Student: The target is an SRPBCC family protein from Levilactobacillus brevis: MTDQKLFINTVLIPADATRVHATLTNPQNLLKWVPEITAVDPETNVFVITRTRAAINQHEVLTVTSNATTVTYTSREGRLPYQLVFTIVGQASQTLLQETLFVPRNTGLPLTLLSPIAKHALKQNLEMLAILLRRPAMPD

The starting nanobody, numbered sequentially along its chain, is: QLQLVESGGGLVQAGGSLRLSCTASGSTDKMGWFRQGPGKEREFVAVIEWDDDDTYYVDSVKGRFTISRDNAKNTLYLQMNSLKSEDTAVYYCAAIGDNSIAFDYWGKGTRVTVSS

Modelled complex:
Amino acid sequence: MTDQKLFINTVLIPADATRVHATLTNPQNLLKWVPEITAVDPETNVFVITRTRAAINQHEVLTVTSNATTVTYTSREGRLPYQLVFTIVGQASQTLLQETLFVPRNTGLPLTLLSPIAKHALKQNLEMLAILLRRPAMPD
Amino acid sequence: QLQLVESGGGLVQAGGSLRLSCTASGSTDKMGWFRQGPGKEREFVAVIEWDDDDTYYVDSVKGRFTISRDNAKNTLYLQMNSLKSEDTAVYYCAAIGDNSIAFDYWGKGTRVTVSS
Repeated sequence: MTDQKLFINTVLIPADATRVHATLTNPQNLLKWVPEITAVDPETNVFVITRTRAAINQHEVLTVTSNATTVTYTSREGRLPYQLVFTIVGQASQTLLQETLFVPRNTGLPLTLLSPIAKHALKQNLEMLAILLRRPAMPD
Repeated sequence: QLQLVESGGGLVQAGGSLRLSCTASGSTDKMGWFRQGPGKEREFVAVIEWDDDDTYYVDSVKGRFTISRDNAKNTLYLQMNSLKSEDTAVYYCAAIGDNSIAFDYWGKGTRVTVSS
């Protein structure tokens, strides 16, 4: 399936890029900043994500990959498979974080109507991440 | 393919103002300003969302710089007020293209020199 870019969200985080990268590469942290996620269960090479009953993807399987400037979540086995790519632009104590959502074409979902709703919801989650990282780092 | 052309740089005294412009040759998803001072790494200065005008500024320029756009002219602006010697740099316009997730398109830069 050919994926399409739906949108890019941006947030400015008052934390250095290393801390942002580390937070994102550990999906257990999703419980701290994504309110609709209720469980993150690690398995061999993936994470099983449970969301509230109202979510499109109540259950999904997440794989995390990264390099120095990106962290990518690849989600399968939910109603809407997706790829969420975080692009990290950091300097000193601030990070400009961008979040790009890709979904398959021809999903059977009304993406034209859903895209603005998803964009807004994911932006709210990014703002929660910025709040989380405003505090000093804590050992996990 | 996508081309970005900056203008408006120059020599200005501390406390002065300059307005930078950047014209894009095609559509973009996001645009912003970056700068590179002497002997320093390139840093972001300001970014604007093309759809809803949300703006993001590095702390060192908040309250002094204003990013804005003119969609009819496909032009990005940076109004720089209360300039300091630390603002001396080559300023680059950068864009995320429709097919991209990162700032992959860059202008050649315009030099701003702030003298005491």

Tutor: Every structure and binding outcome here is predicted rather than measured.

Student: The first trial changes the binder's Y to L at position 56, I to T at position 96 and S to R at position 100. What happens?

Tutor: Predicted binding is weaker, so the start remains the running best. Binder Y56 hydrogen-bonds to the target's K123 and T10 backbone, whereas leucine, lacking a hydroxyl, only rests against target T10 and V11. Binder positions 96 and 100 lose their respective contacts with target I8 and K5, and the pose shifts. No single mutation can be blamed.

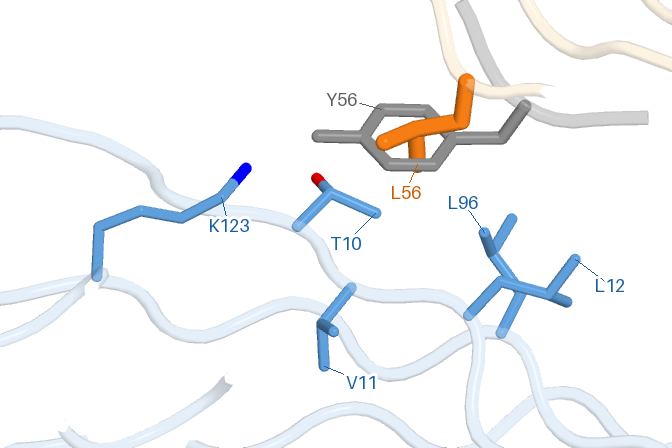
Y to L at position 56, with the old side chain gray, the new one orange, and target T10, V11, L12, L96 and K123 blue. Dashes in these pictures mark polar contacts in a single prediction; the text goes by what most predictions agree on, which may be fewer bonds.

Student: What about D to R at position 29 with D to I at position 54?

Tutor: The pair is strongly disfavored by the calculation, and no reliable pose emerges. Binder D29 and D54 form salt bridges with target K5 and K123, respectively. Reversing one charge and erasing the other probably removes the attraction to those lysines.

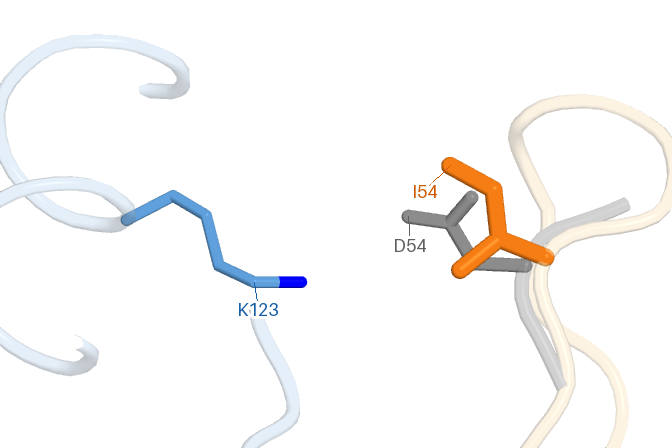
D to I at position 54, overlaid on the earlier pose beside target K123.

Student: And E to Y at position 49?

Tutor: Predicted binding is far weaker, with no dependable placement of the binder. Its E49 hydrogen-bonds to target T10, and a bulky, rigid ring may not fit where that flexible side chain sits.

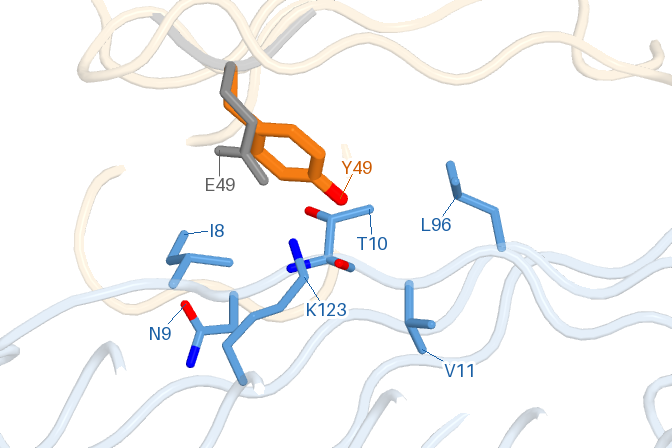
E to Y at position 49, overlaid on the earlier pose near target I8, T10, L96 and K123.

Student: How does K to L at position 30 fare?

Tutor: It is computed to be highly unfavorable, leaving no convincing complex. Binder K30 lies against target I8 and hydrogen-bonds to its backbone. Leucine's side chain cannot make that bond, which suggests this position needs a polar tip.

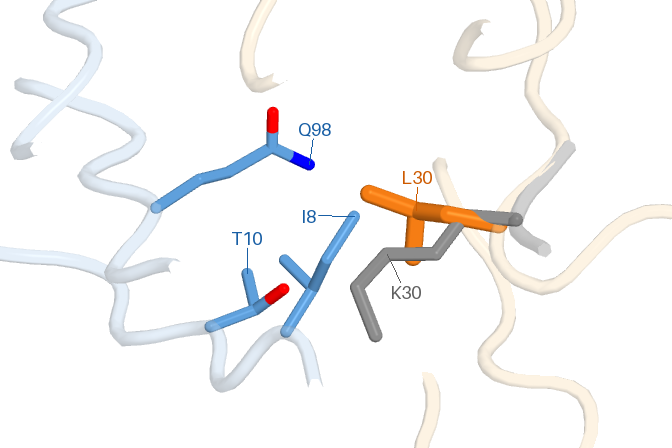
K to L at position 30, overlaid on the earlier pose near target I8, T10 and Q98.

Student: What does I to P at position 101 do?

Tutor: Predicted binding is stronger, and this becomes the running best. Proline keeps isoleucine's contacts with V85, T100 and F102 on the target's strands, while the binder backbone gains a hydrogen bond to target T87. The ring may hold the loop in a shape that suits this bond.

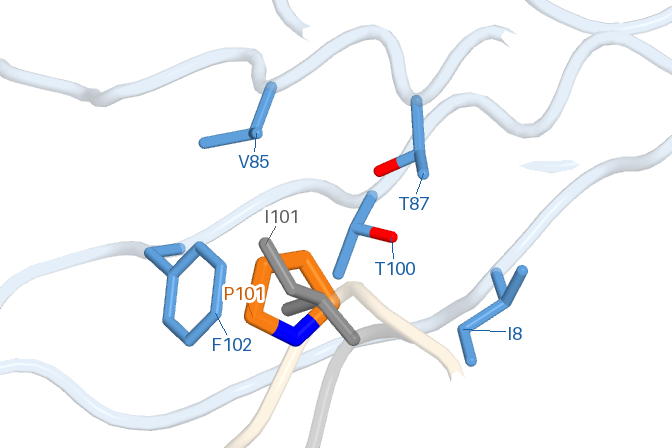
I to P at position 101, with target V85, T87, T100 and F102.

Student: Next come T to A at position 28, K to E at position 30 and D to V at position 98.

Tutor: These are favored by the calculation and all carry forward. In the running best, binder K30 hydrogen-bonds to target T10; glutamate bonds to both T10 and Q98. Binder E49 also gains packing against target T10 and a salt bridge with K123. Before and after, binder position 28 has no stable contact and position 98 only grazes target K5. That makes E30 a plausible contributor, though it is not tested alone.

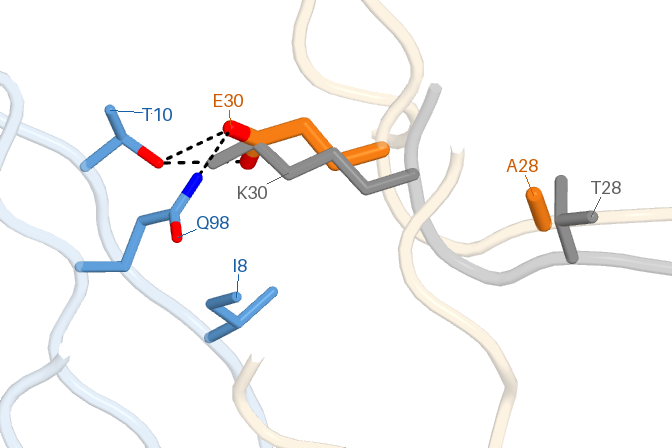
K to E at position 30 and T to A at position 28, with target I8, T10 and Q98.

Student: What about W to F at position 50 and N to D at position 99?

Tutor: The pair is computed to be favorable and joins the running best. Their own contacts do not explain why: neither ring steadily engages the target, and either residue at position 99 only brushes target K5 and F102. Nearby, binder E49 moves its salt bridge from target K123 to K119 and gives up some contact with T10, while binder D51 settles against K119. The benefit may be indirect.

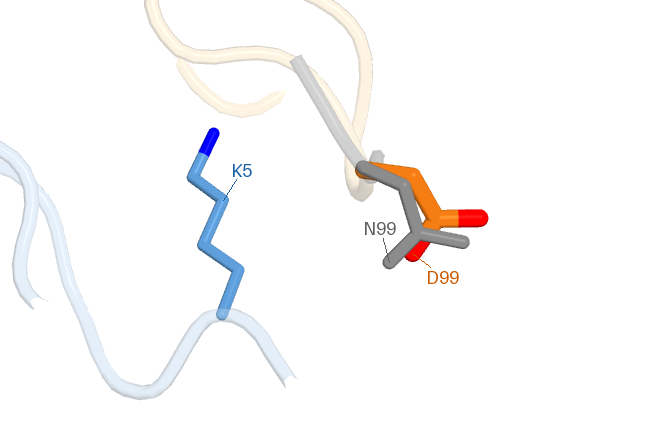
N to D at position 99, with target K5.

Student: And E to M at position 49?

Tutor: Predicted binding is about the same, so the running best keeps E49. Methionine trades glutamate's bonds to target K119 and the T10 backbone for packing against target I8 and T10. The salt bridge from binder D54 to target K123 also disappears. New packing may offset these losses, with a flexible chain fitting where tyrosine apparently cannot.

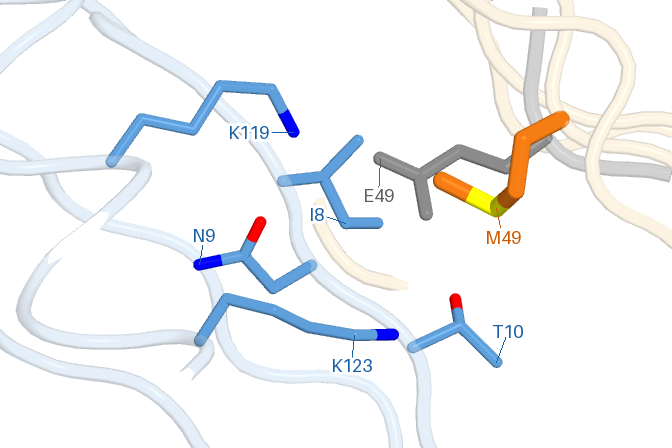
E to M at position 49, with target I8, T10, K119 and K123.

Student: What follows from Y to V at position 56 with P to S at position 101?

Tutor: This trial is disfavored by the calculation. Valine still touches target T10 but lacks tyrosine's hydrogen bonds and its reach to target V11 and L96. Serine preserves the backbone bond to target T87 but loses V85. Both smaller replacements cover less of the strands, and either could account for the decline.

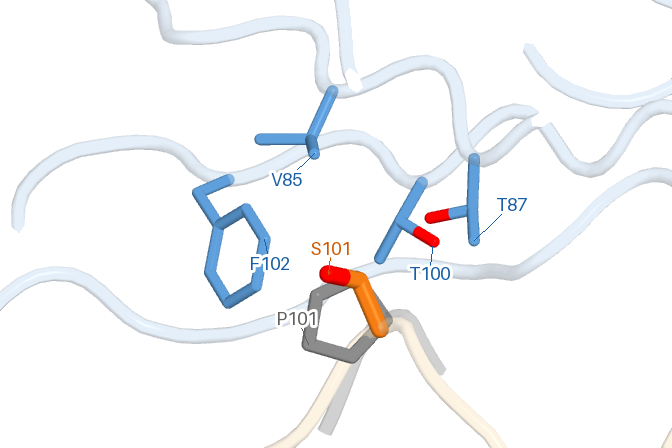
P to S at position 101, with target V85, T87, T100 and F102.

Student: How about V to I at position 47 and D to S at position 51?

Tutor: Predicted binding is weaker. Isoleucine meets target L96 as valine does, while serine loses the salt bridge to target K119 and hardly reaches it. Binder E49 also loses K119, and binder E30 loses target T10. These wider changes may matter, but the mutations' effects cannot be separated.

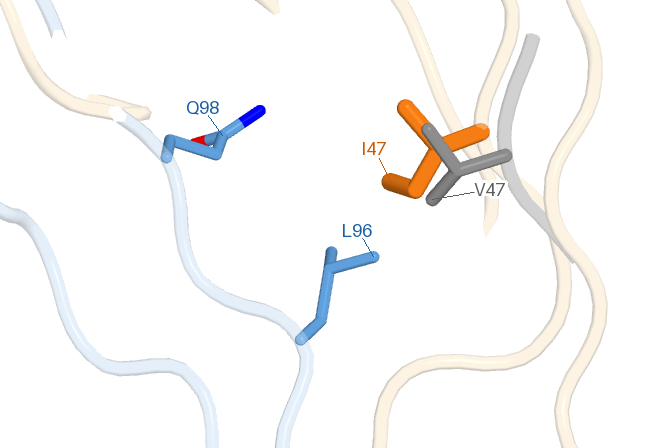
V to I at position 47, with target L96 and Q98.

Student: Next are D to E at position 29, I to Y at position 96 and V to Q at position 98.

Tutor: Together they are computed to be very unfavorable, which the local contacts do not explain. Binder E29 keeps the salt bridge to target K5, and binder Q98 adds a backbone bond to it. Tyrosine retains packing against target I8 and Q98 and bonds to target T100. Some contacts elsewhere vanish, including binder E49's bridge to target K119, so the larger residues may disturb the fit.

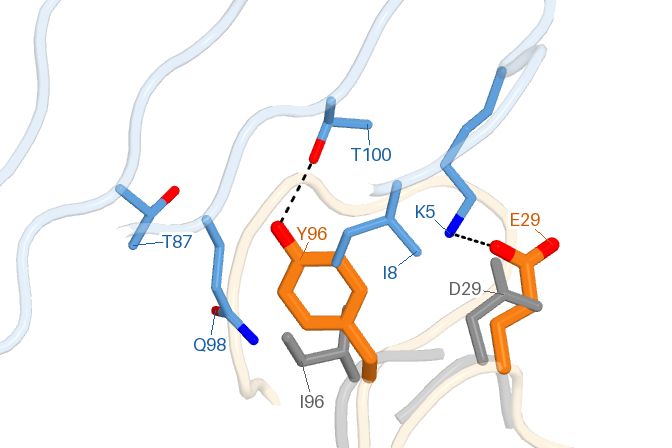
I to Y at position 96 and D to E at position 29, with target K5, I8, Q98 and T100.

Student: What about D to I at position 51 with D to N at position 52?

Tutor: Predicted binding is essentially unchanged, and neither is kept. Isoleucine lies against target K119 without aspartate's salt bridge, and binder position 52 only skims the target either way. These charges appear dispensable.

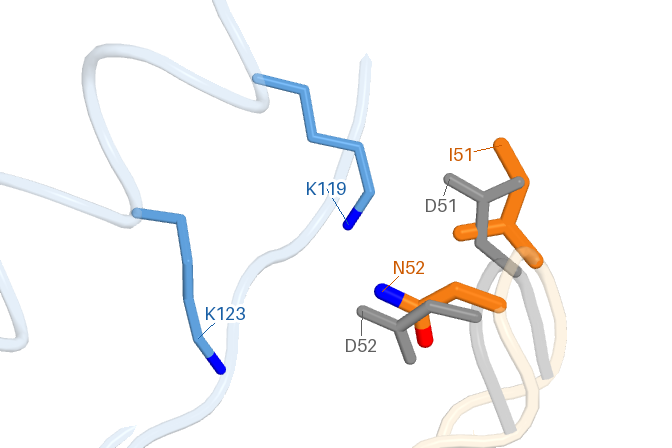
D to I at position 51 and D to N at position 52, with target K119 and K123.

Student: And Y to S at position 56 with S to N at position 100?

Tutor: Predicted binding is much weaker. Serine at position 56 scarcely reaches target T10, giving up tyrosine's packing and hydrogen bonds, while binder N100 loses the backbone bond to target K5. Replacing Y56 again accompanies a decline, suggesting it matters, although other mutations are present each time.

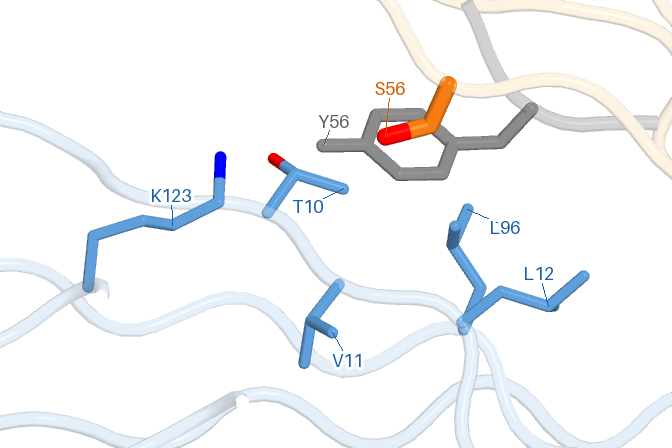
Y to S at position 56, with target T10, V11, L96 and K123.

Student: What does D to R at position 29 do alone?

Tutor: It is heavily disfavored by the calculation. Arginine touches target K5, but puts a positive charge beside that lysine where aspartate forms a salt bridge. Repulsion in place of attraction is the likely cause, and here the mutation is isolated.

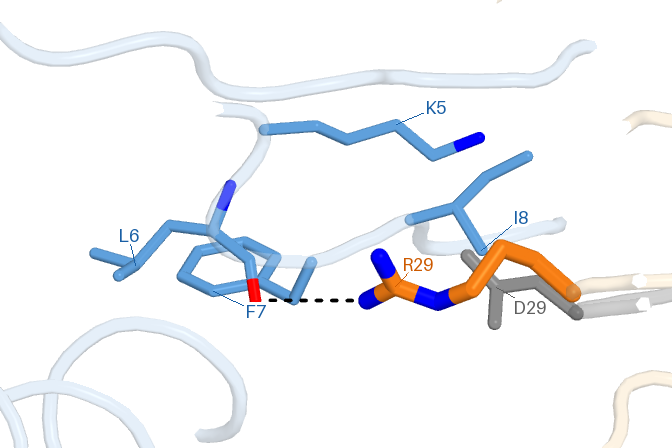
D to R at position 29, with target K5, L6, F7 and I8.

Student: How do D to E at position 29, G to L at position 97 and S to V at position 100 fare?

Tutor: The combination is computed to be strongly unfavorable. The salt bridge and backbone bonds to target K5 all survive, so these contacts offer no explanation. Elsewhere, binder E43 loses its hydrogen bond to target Q91, and binder E49 its bridge to target K119. Extra bulk around K5 might alter how the binder sits.

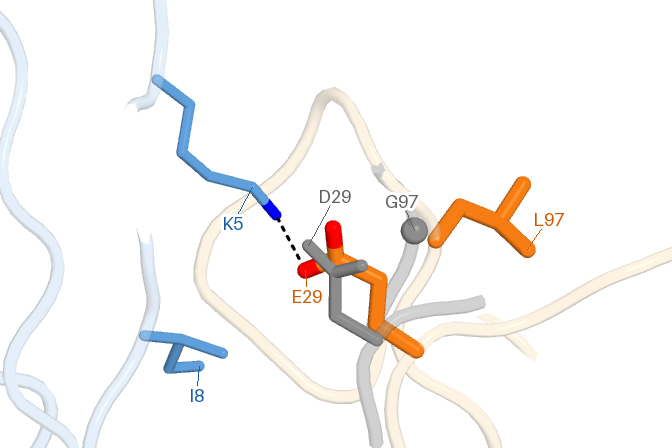
D to E at position 29 and G to L at position 97, with target K5 and I8.

Student: And D to V at position 51?

Tutor: It is computed to be roughly neutral, so the running best stands. Valine stays against target K119, and binder D52 takes over the salt bridge. That may compensate, though the earlier trial removing both charges suggests that packing here is enough.

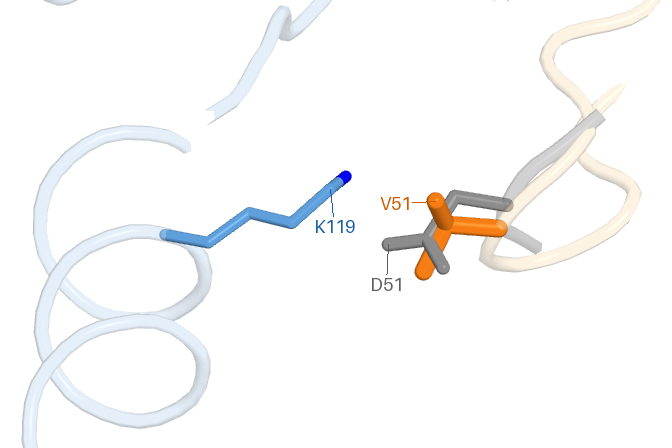
D to V at position 51, with target K119.

Student: What about I to Q at position 96, D to M at position 99 and F to D at position 103?

Tutor: Predicted binding is far weaker, and no trustworthy pose remains. In the running best, binder I96 rests against target I8 and Q98, while binder D99 and F103 make only glancing contact. Replacing hydrophobic I96 and F103 with polar residues could undermine the interface or the loop itself, but the cause is unresolved.

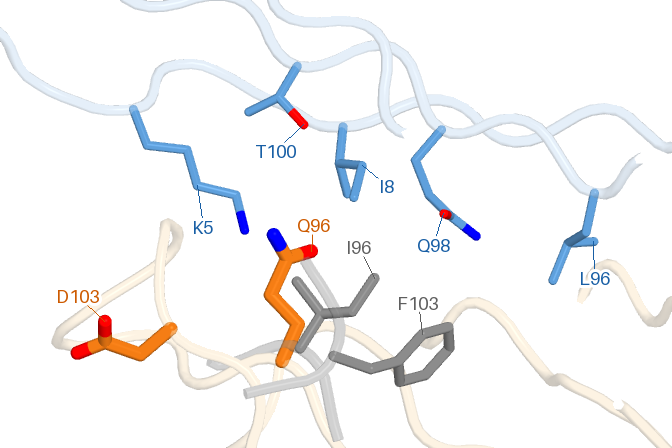
I to Q at position 96 and F to D at position 103, overlaid on the earlier pose near target I8, L96 and Q98.

Student: And V to W at position 47 with D to S at position 51?

Tutor: This pair is sharply disfavored by the calculation. Tryptophan reaches target T10 as well as L96, while serine gives up the bridge to target K119. Binder E43 and E49 lose their bonds to target Q91 and K119, respectively. The same serine does less harm alongside isoleucine, suggesting that tryptophan is too large here.

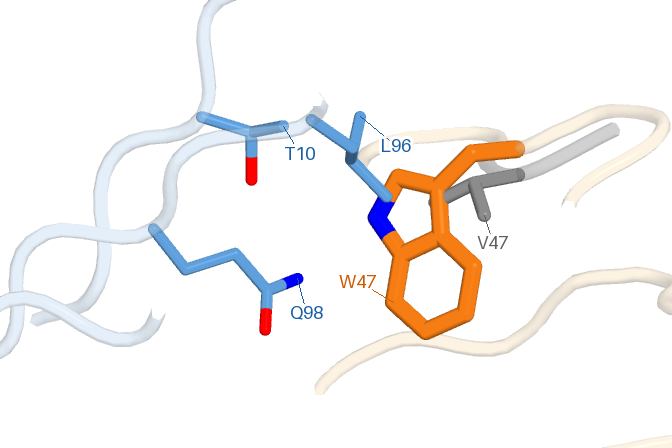
V to W at position 47, with target T10, L96 and Q98.

Student: Which design is best overall?

Tutor: The one from the seventh trial, with far stronger predicted binding than the start and a confidently modelled interface. It carries A28, E30, F50, V98, D99 and P101: QLQLVESGGGLVQAGGSLRLSCTASGSADEMGWFRQGPGKEREFVAVIEFDDDDTYYVDSVKGRFTISRDNAKNTLYLQMNSLKSEDTAVYYCAAIGVDSPAFDYWGKGTRVTVSS

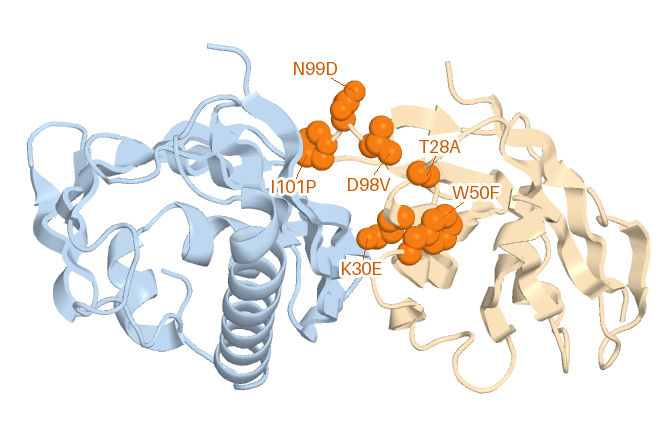
The whole final complex, with the target pale blue, the binder pale orange and side chains that differ from the start as orange spheres.

Student: What does this target want from a binder?

Tutor: The predictions favor close packing across its strands and acidic partners for its lysines. On the binder, that means P101 against target V85, T100 and F102; I96 against target I8 and Q98; and Y56 combining aromatic packing with hydrogen bonds around target T10. They also favor a compact V47 beside target L96, a polar E30 for target T10 and Q98, and an acidic D29 facing target K5, which the binder's G97 and S100 hold through their backbones.

Binder D54 pairs with target K123 but is never changed alone. Binder E43, F44, V58 and D59 cover the region around target Q91 and Q94, with no alternatives tried. There is latitude for methionine at binder position 49 and for valine or isoleucine at 51.

The predictions argue against a positive charge at binder position 29, leucine at 30 and tyrosine at 49. Less certainly, because those mutations come in groups, they also disfavor shrinking Y56 or adding bulk at binder positions 47, 96, 97 and 100.